The nanobody covered a patch of ferrous iron transport protein A where a short helical stretch runs into a loop. Much of this surface is nonpolar, made of valine, methionine, leucine, proline and glycine, but it also offers a glutamate, and a later part of the chain brings in an arginine and a tyrosine. All structures and binding effects described here were computed, and none has been checked by experiment.

Target sequence: MRLCEVEPGRSVRVKRITGGPVGRFMEMGLLPGTEVKVVKRAPLGDPIEVIVRGYRLSLRLEEAKYLEVE

Starting nanobody: QVQLQESGGGLEQPGGSLRLSCATSGVDYDRTYVGWYRQAPGKQRELVATFGKYDITIYADFVEGRFTISRDNAKNTVYLQMNGLRPEDTAVYYCHALDNDQSRPRPKKYWGQGTQVTVSS

Co-folded model of the target and the binder:
Amino acid sequence: MRLCEVEPGRSVRVKRITGGPVGRFMEMGLLPGTEVKVVKRAPLGDPIEVIVRGYRLSLRLEEAKYLEVE
Amino acid sequence: QVQLQESGGGLEQPGGSLRLSCATSGVDYDRTYVGWYRQAPGKQRELVATFGKYDITIYADFVEGRFTISRDNAKNTVYLQMNGLRPEDTAVYYCHALDNDQSRPRPKKYWGQGTQVTVSS
Repeated sequence: MRLCEVEPGRSVRVKRITGGPVGRFMEMGLLPGTEVKVVKRAPLGDPIEVIVRGYRLSLRLEEAKYLEVE
Repeated sequence: QVQLQESGGGLEQPGGSLRLSCATSGVDYDRTYVGWYRQAPGKQRELVATFGKYDITIYADFVEGRFTISRDNAKNTVYLQMNGLRPEDTAVYYCHALDNDQSRPRPKKYWGQGTQVTVSS
């Protein structure tokens, strides 16, 4: 399952970074094993807002598709 | 006090090979990714490869199987074996440590001084 597919209100764990701006994901703490809560989607469905390690983060679906989650 | 010391850069022909070394000190390998970024003139620094917890390796797409990252725990050294070198691989290569200290909102990053790799026909 990809992070872009997760419904708001769910918490998931990063399994793997599959591509994209890998360095940016890592620096934001989106590393394997990290818990991510999807908080909401913007009115047009993109971007999504997530909580990572207590910090809020806005991700476009084009970015979130590179994060495999479980 | 994390310290990162790169070596092994140099001049090579297309198709050639180089092995970069990053000697580390003050690094907790159980929580820190150690790897390589590169910066070509006029470009932003970009991830090449990194090695982390549980022997996880991450490679940039442009590597295309040509580079291999490895770690020698006894020597506290991370290596980048670079094969099939191309002119577009010309850059300064930086050792990079990303300390995933869970007490922080974000991991803390550290940089080496860089080593020049030049690939020319």

Residues are numbered sequentially along each chain, not by an antibody convention, and every swap was made in the binder. At the start, its CDR1, CDR2 and framework Leu47 lay over the target's Val22, Met26, Leu31 and Pro32. CDR3 shared part of that patch and also reached the target's Glu27, Gly29, Arg53 and Tyr55.

The first trial, p.Arg104Leu, changed a CDR3 residue whose backbone hydrogen-bonded to the target's Arg53. Computed binding stayed about level, and the starting design remained the running best. Leucine kept the bond, as one might expect of a contact made by the main chain.

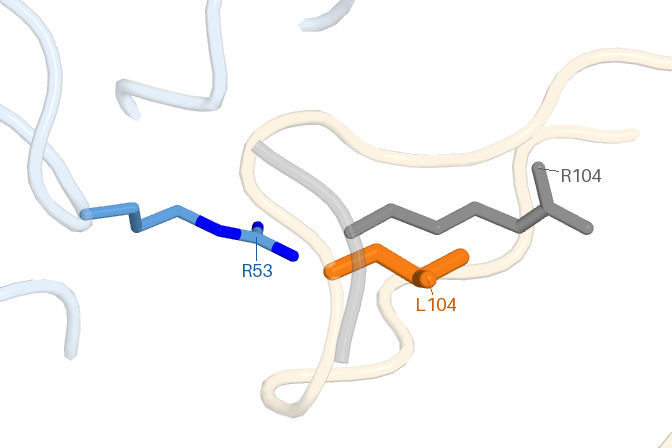
Close-up of p.Arg104Leu, with the old side chain in gray, the new one in orange and the target's Arg53 in blue. Dashes in these pictures mark polar contacts in a single prediction; only those that persist from model to model count as bonds in the text.

In CDR2, p.Ile58Val shortened a side chain that rested against the target's Met26. It made little difference in silico and was not kept. Valine touched the target's Val22 instead, apparently trading one small nonpolar contact for a comparable one.

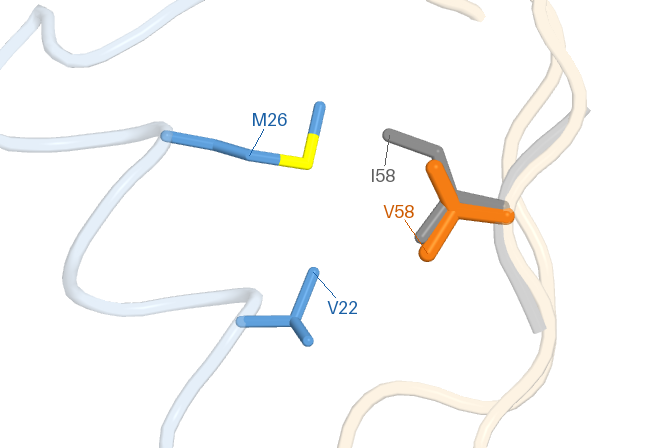
The p.Ile58Val swap beside target Val22 and Met26.

Next, p.Pro107Leu replaced the CDR3 proline lying against the target's Gly29. Computed binding went down. The nanobody could no longer be placed reliably on the target, so there were no new contacts to read. Glycine permits a close approach, and leucine may have been too bulky for it, or unable to hold the loop's shape.

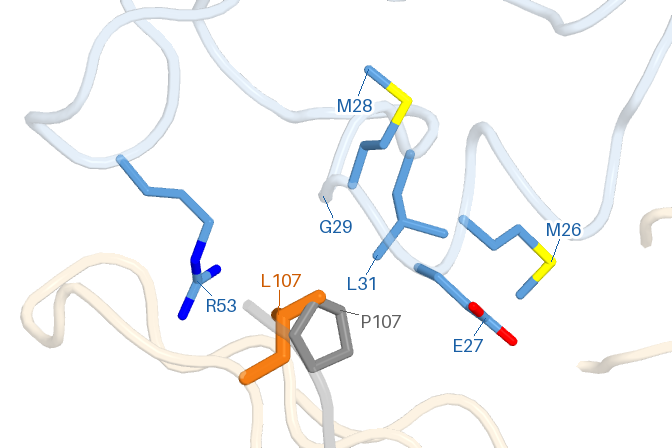
The p.Pro107Leu swap, with target Gly29 and its neighbours.

With p.Pro107Ser, the same proline over target Gly29 gave way to a small polar residue. This also underperformed in silico, and the binding pose was again uncertain. Bulk alone could not explain both results, which suggested that the ring's fit or its restraint on the backbone mattered.

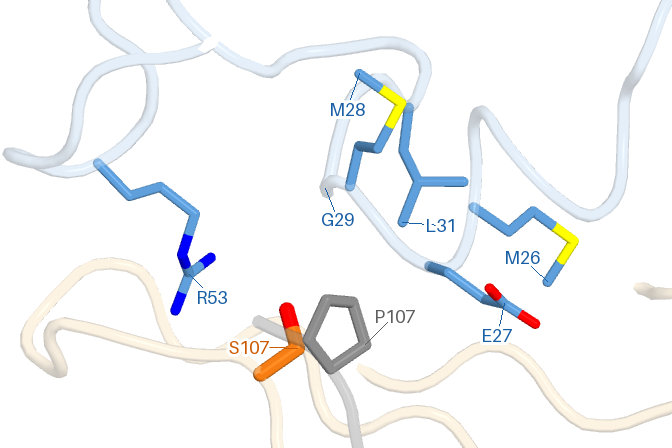
The p.Pro107Ser swap near target Gly29, Leu31 and Arg53.

The swap p.Arg104Gln returned to the arginine whose main chain bonded to target Arg53. Predicted binding was essentially unchanged, and arginine stayed. The bond survived with glutamine as it had with leucine, so the charge here seemed dispensable.

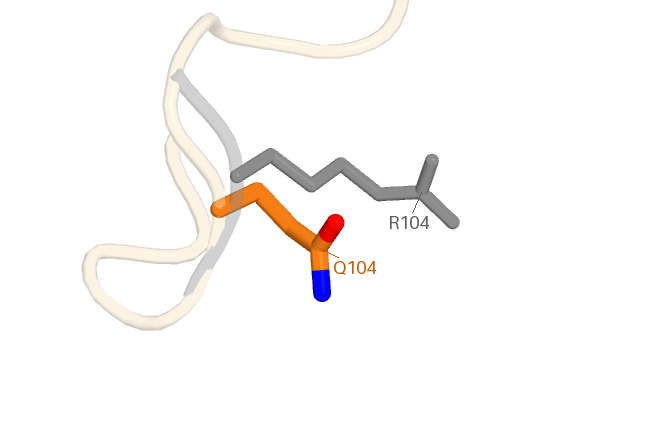
Close-up of p.Arg104Gln.

In CDR1, p.Val34Leu enlarged a residue that had no consistent contact with the target. It outperformed the starting design in silico and became the running best. Leucine made no steady contact either, but the backbone of binder Pro105 gained a hydrogen bond to target Arg53. A change in the nanobody's internal packing may have adjusted how CDR3 sat.

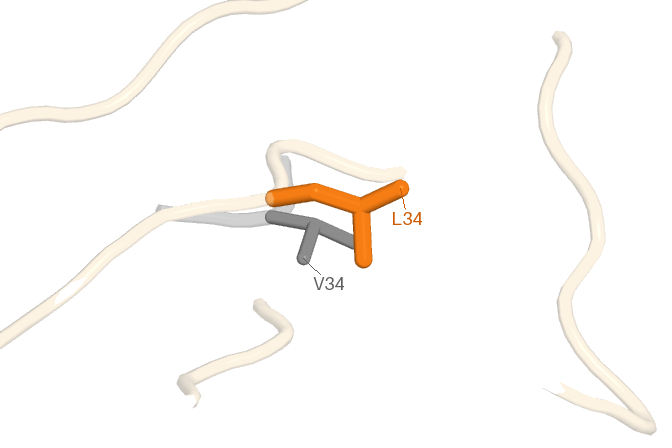
Close-up of p.Val34Leu.

On that background, p.Pro105Asn replaced the proline newly bonded to target Arg53. Computed binding hardly moved, and the swap was dropped. Asparagine only grazed the target's Arg53 and Tyr55, so that backbone bond was probably not the whole explanation for the benefit of Leu34.

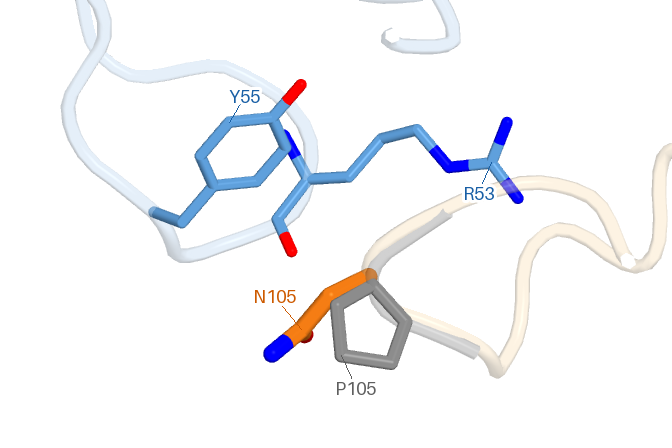
The p.Pro105Asn swap beside target Arg53 and Tyr55.

The swap p.Tyr33Phe removed the hydroxyl from a CDR1 ring nestled against the target's Met26 and Leu31. This was expected to hurt binding. Phenylalanine kept those contacts, and binder Lys109 gained packing against target Glu27, but binder Pro105 lost its bond to target Arg53. The hydroxyl may have helped organize the binder's loops, though the ring's own contacts gave no explanation.

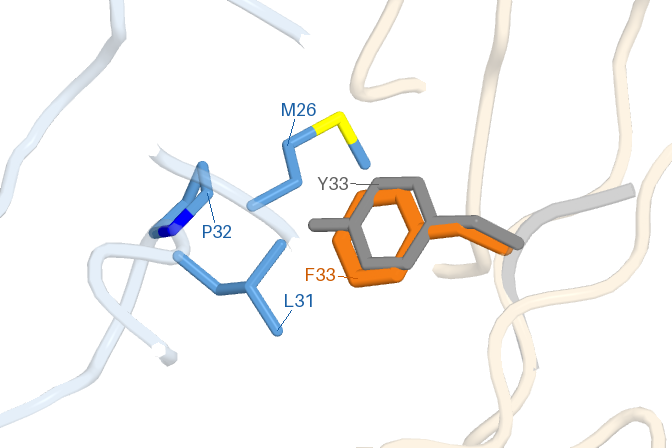
The p.Tyr33Phe swap with target Met26, Leu31 and Pro32.

Then p.Lys109Arg exchanged the CDR3 lysine that formed a salt bridge with the target's Glu27. Computed binding fell. Arginine preserved the bridge and even added packing against the glutamate, so the contacts did not account for the loss. Its broader charged group may simply have been harder to accommodate.

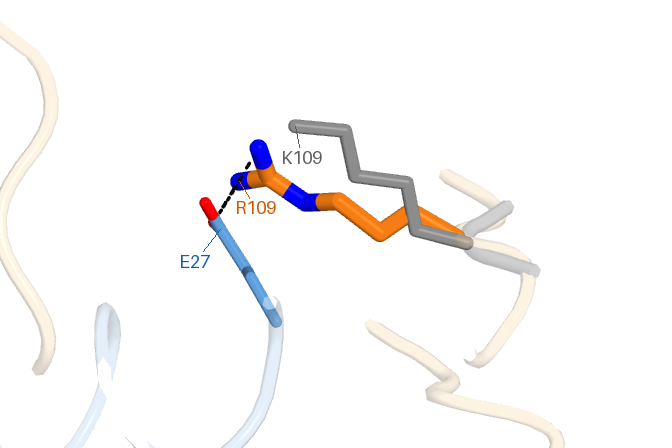
The p.Lys109Arg swap opposite target Glu27.

Near the start of CDR3, p.Leu98Phe put an aromatic ring in place of a leucine touching the target's Met26. The variant underperformed badly in silico. No dependable pose emerged, perhaps because the larger, stiffer side chain could not fit against the target's helix.

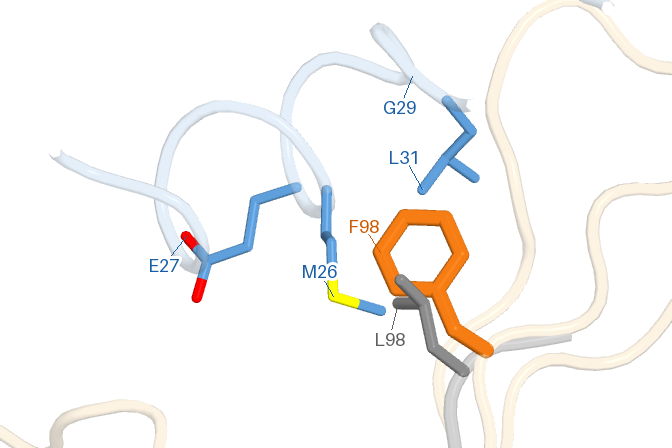
The p.Leu98Phe swap with target Met26, Glu27, Gly29 and Leu31.

The swap p.Thr50Lys altered a CDR2 residue that also leaned on target Met26. Predicted binding went down. Lysine still reached the methionine, but bringing a long, charged side chain onto a nonpolar patch probably carried a cost in crowding or lost hydration.

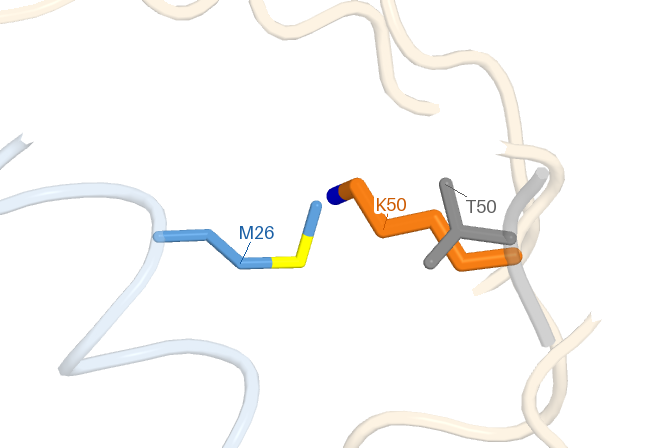
The p.Thr50Lys swap next to target Met26.

With p.Pro107Val, a branched residue replaced the proline, which in the running best touched both Gly29 and Arg53 of the target. Computed binding dropped sharply, and the model gave no trustworthy placement. Leucine, serine and valine had now all fallen short despite their differing sizes and polarities, pointing to a need for proline's particular geometry.

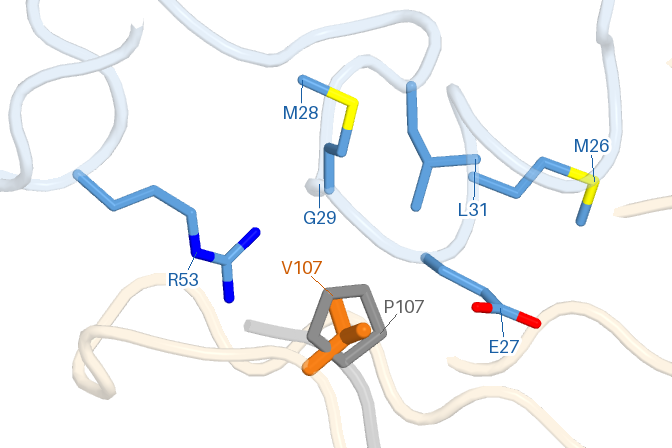
The p.Pro107Val swap among target residues including Gly29 and Arg53.

Next door, p.Arg106Glu reversed the charge of an arginine that lay against the target's Tyr55 and hydrogen-bonded to it. The swap was expected to hurt, and it left the pose unresolved. Arginine's flat, positive group suits an aromatic partner, whereas glutamate is shorter and might also have been repelled by the target's nearby Glu27.

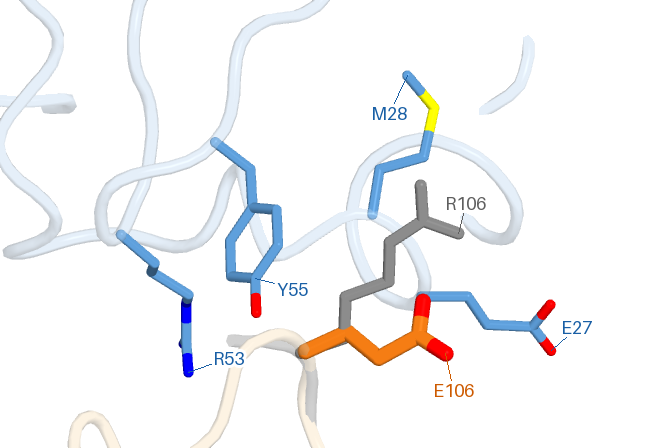
The p.Arg106Glu swap with target Glu27, Met28, Arg53 and Tyr55.

The swap p.Asp101Asn neutralized a CDR3 residue bonded through its backbone to target Arg53. It performed much like the running best in silico and was not adopted. Asparagine retained the bond, suggesting that the negative charge had contributed little.

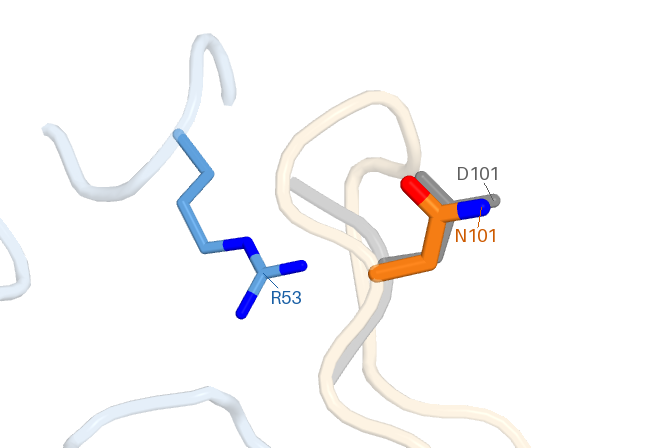
The p.Asp101Asn swap beside target Arg53.

In p.Lys109His, the lysine paired with target Glu27 became a histidine. Computed binding fell steeply, with no reliable pose to inspect. Histidine is shorter and mostly uncharged at neutral pH, making it a poor salt-bridge partner. Together with the arginine result, this suggested that both lysine's charge and its slender shape counted.

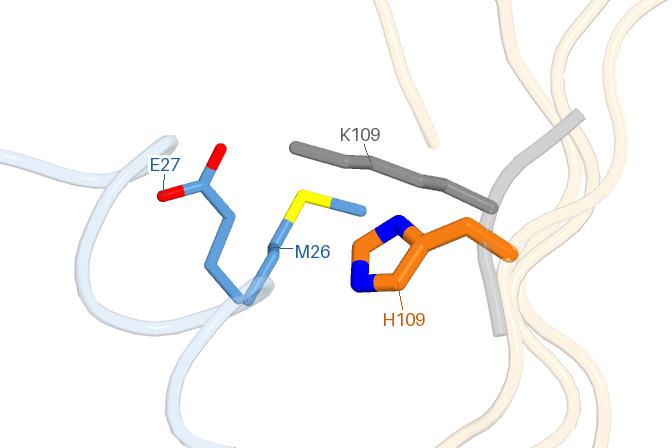
The p.Lys109His swap near target Met26 and Glu27.

The swap p.Ile58Val was then repeated on the Leu34 background, where the isoleucine touched target Val22. Once more predicted binding held steady, and isoleucine stayed. Valine kept that contact while binder Lys109 gained packing against target Glu27, so trimming the side chain seemed to matter little.

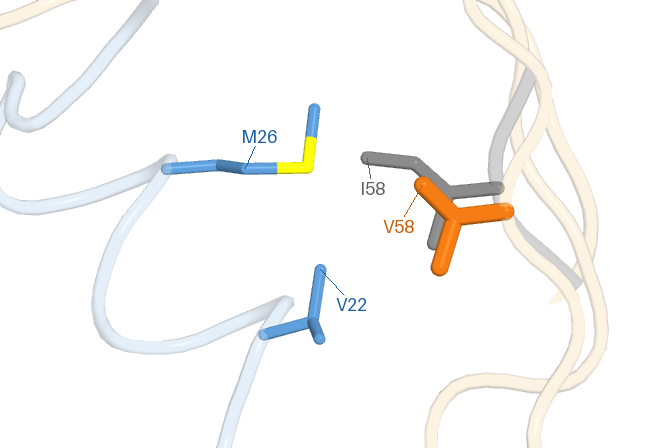
The repeated p.Ile58Val swap with target Val22 and Met26.

At the same position, p.Ile58Tyr replaced the isoleucine on target Val22 with a longer, aromatic residue. Computed binding went up, and this became the running best. Tyrosine lay against the target's Val22 and Ile17 and hydrogen-bonded to the Ile17 backbone. Elsewhere, binder Lys53 settled against target Pro32, and binder Lys109 against target Glu27. The ring and hydroxyl probably helped by reaching a strand that isoleucine and valine had not engaged.

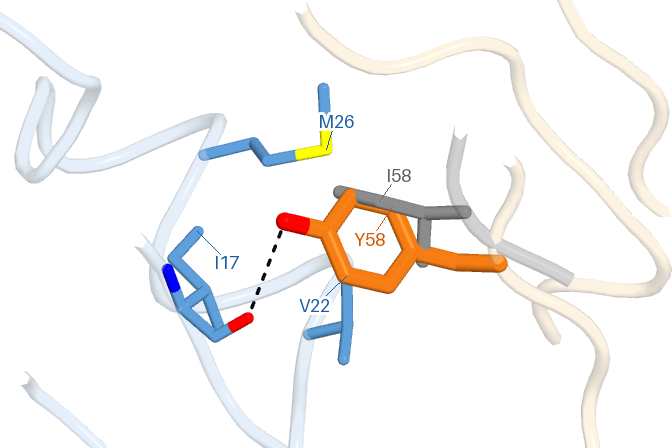
The p.Ile58Tyr swap with target Ile17, Val22 and Met26.

With Leu34 and Tyr58 in place, p.Phe51Leu changed a CDR2 residue that only brushed target Met26. The result was about even in silico, and phenylalanine was retained. Leucine had no lasting target contact, binder Lys53 left target Pro32, and binder Tyr58 lost its hydrogen bond to target Ile17. Those lost contacts therefore seemed unlikely to explain all of tyrosine's advantage.

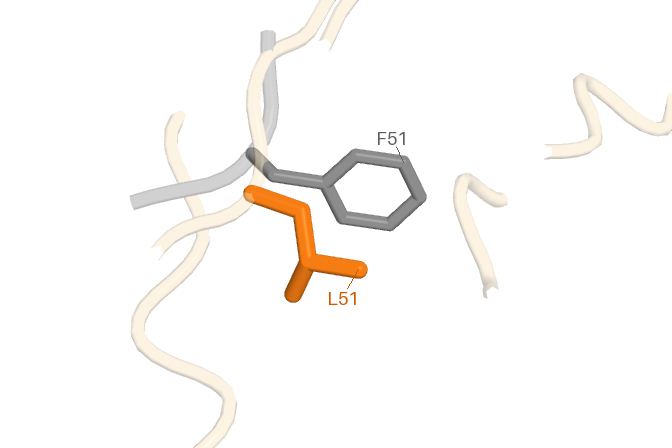
Close-up of p.Phe51Leu.

Also in CDR2, p.Tyr54Asp put a small acidic residue in place of a tyrosine with no persistent target contact. It was expected to help binding and was carried forward. Aspartate made no steady contact either, so the interface did not explain the gain. An effect on loop conformation or longer-range electrostatics was possible.

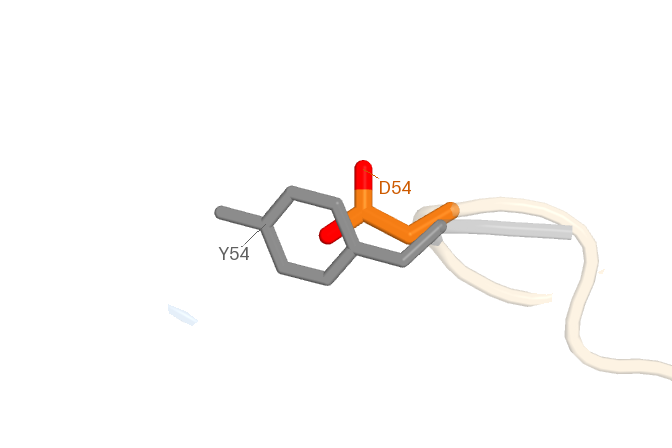
Close-up of p.Tyr54Asp.

The best design overall combined p.Val34Leu, p.Tyr54Asp and p.Ile58Tyr. It far outperformed the starting nanobody in silico, and its interface was modelled with confidence.

Final nanobody: QVQLQESGGGLEQPGGSLRLSCATSGVDYDRTYLGWYRQAPGKQRELVATFGKDDITYYADFVEGRFTISRDNAKNTVYLQMNGLRPEDTAVYYCHALDNDQSRPRPKKYWGQGTQVTVSS

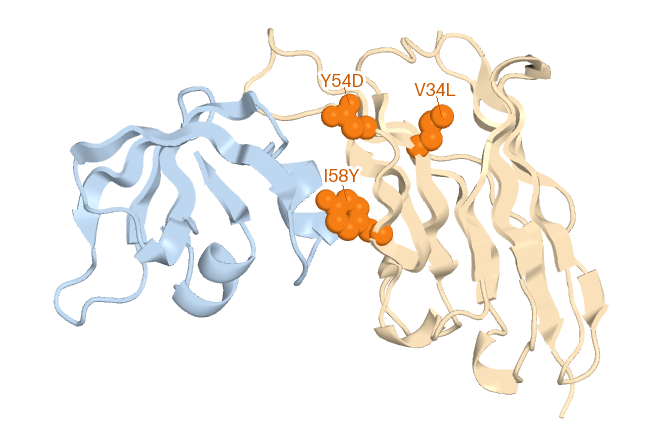
The whole final complex, with the target in pale blue, the binder in pale orange and the side chains that differ from the start as orange spheres.

For this target, the predictions favored a close, largely uncharged cover over Val22, Met26 and Leu31, supplied by the binder's Tyr33, Leu47, Thr50, Tyr58 and Leu98. Tyrosine was preferred to phenylalanine at binder position 33, and to smaller aliphatic residues at 58, where it extended the interface to target Ile17. In CDR3, they favored Pro107 against target Gly29, Arg106 against target Tyr55, and Lys109 paired with target Glu27.

The target's Arg53 was held by binder Asn100 and by the backbone at positions 101, 104 and 105, and these last three tolerated the side chains tried. Binder Leu34 and Asp54 were favored without steady target contact, so positions outside the interface also deserved attention. The changes the predictions argued against were extra bulk at binder position 98, a long positive side chain at 50, loss of the hydroxyl at 33, charge reversal at 106, and replacement of Pro107 or Lys109, even by a residue as similar as arginine is to lysine.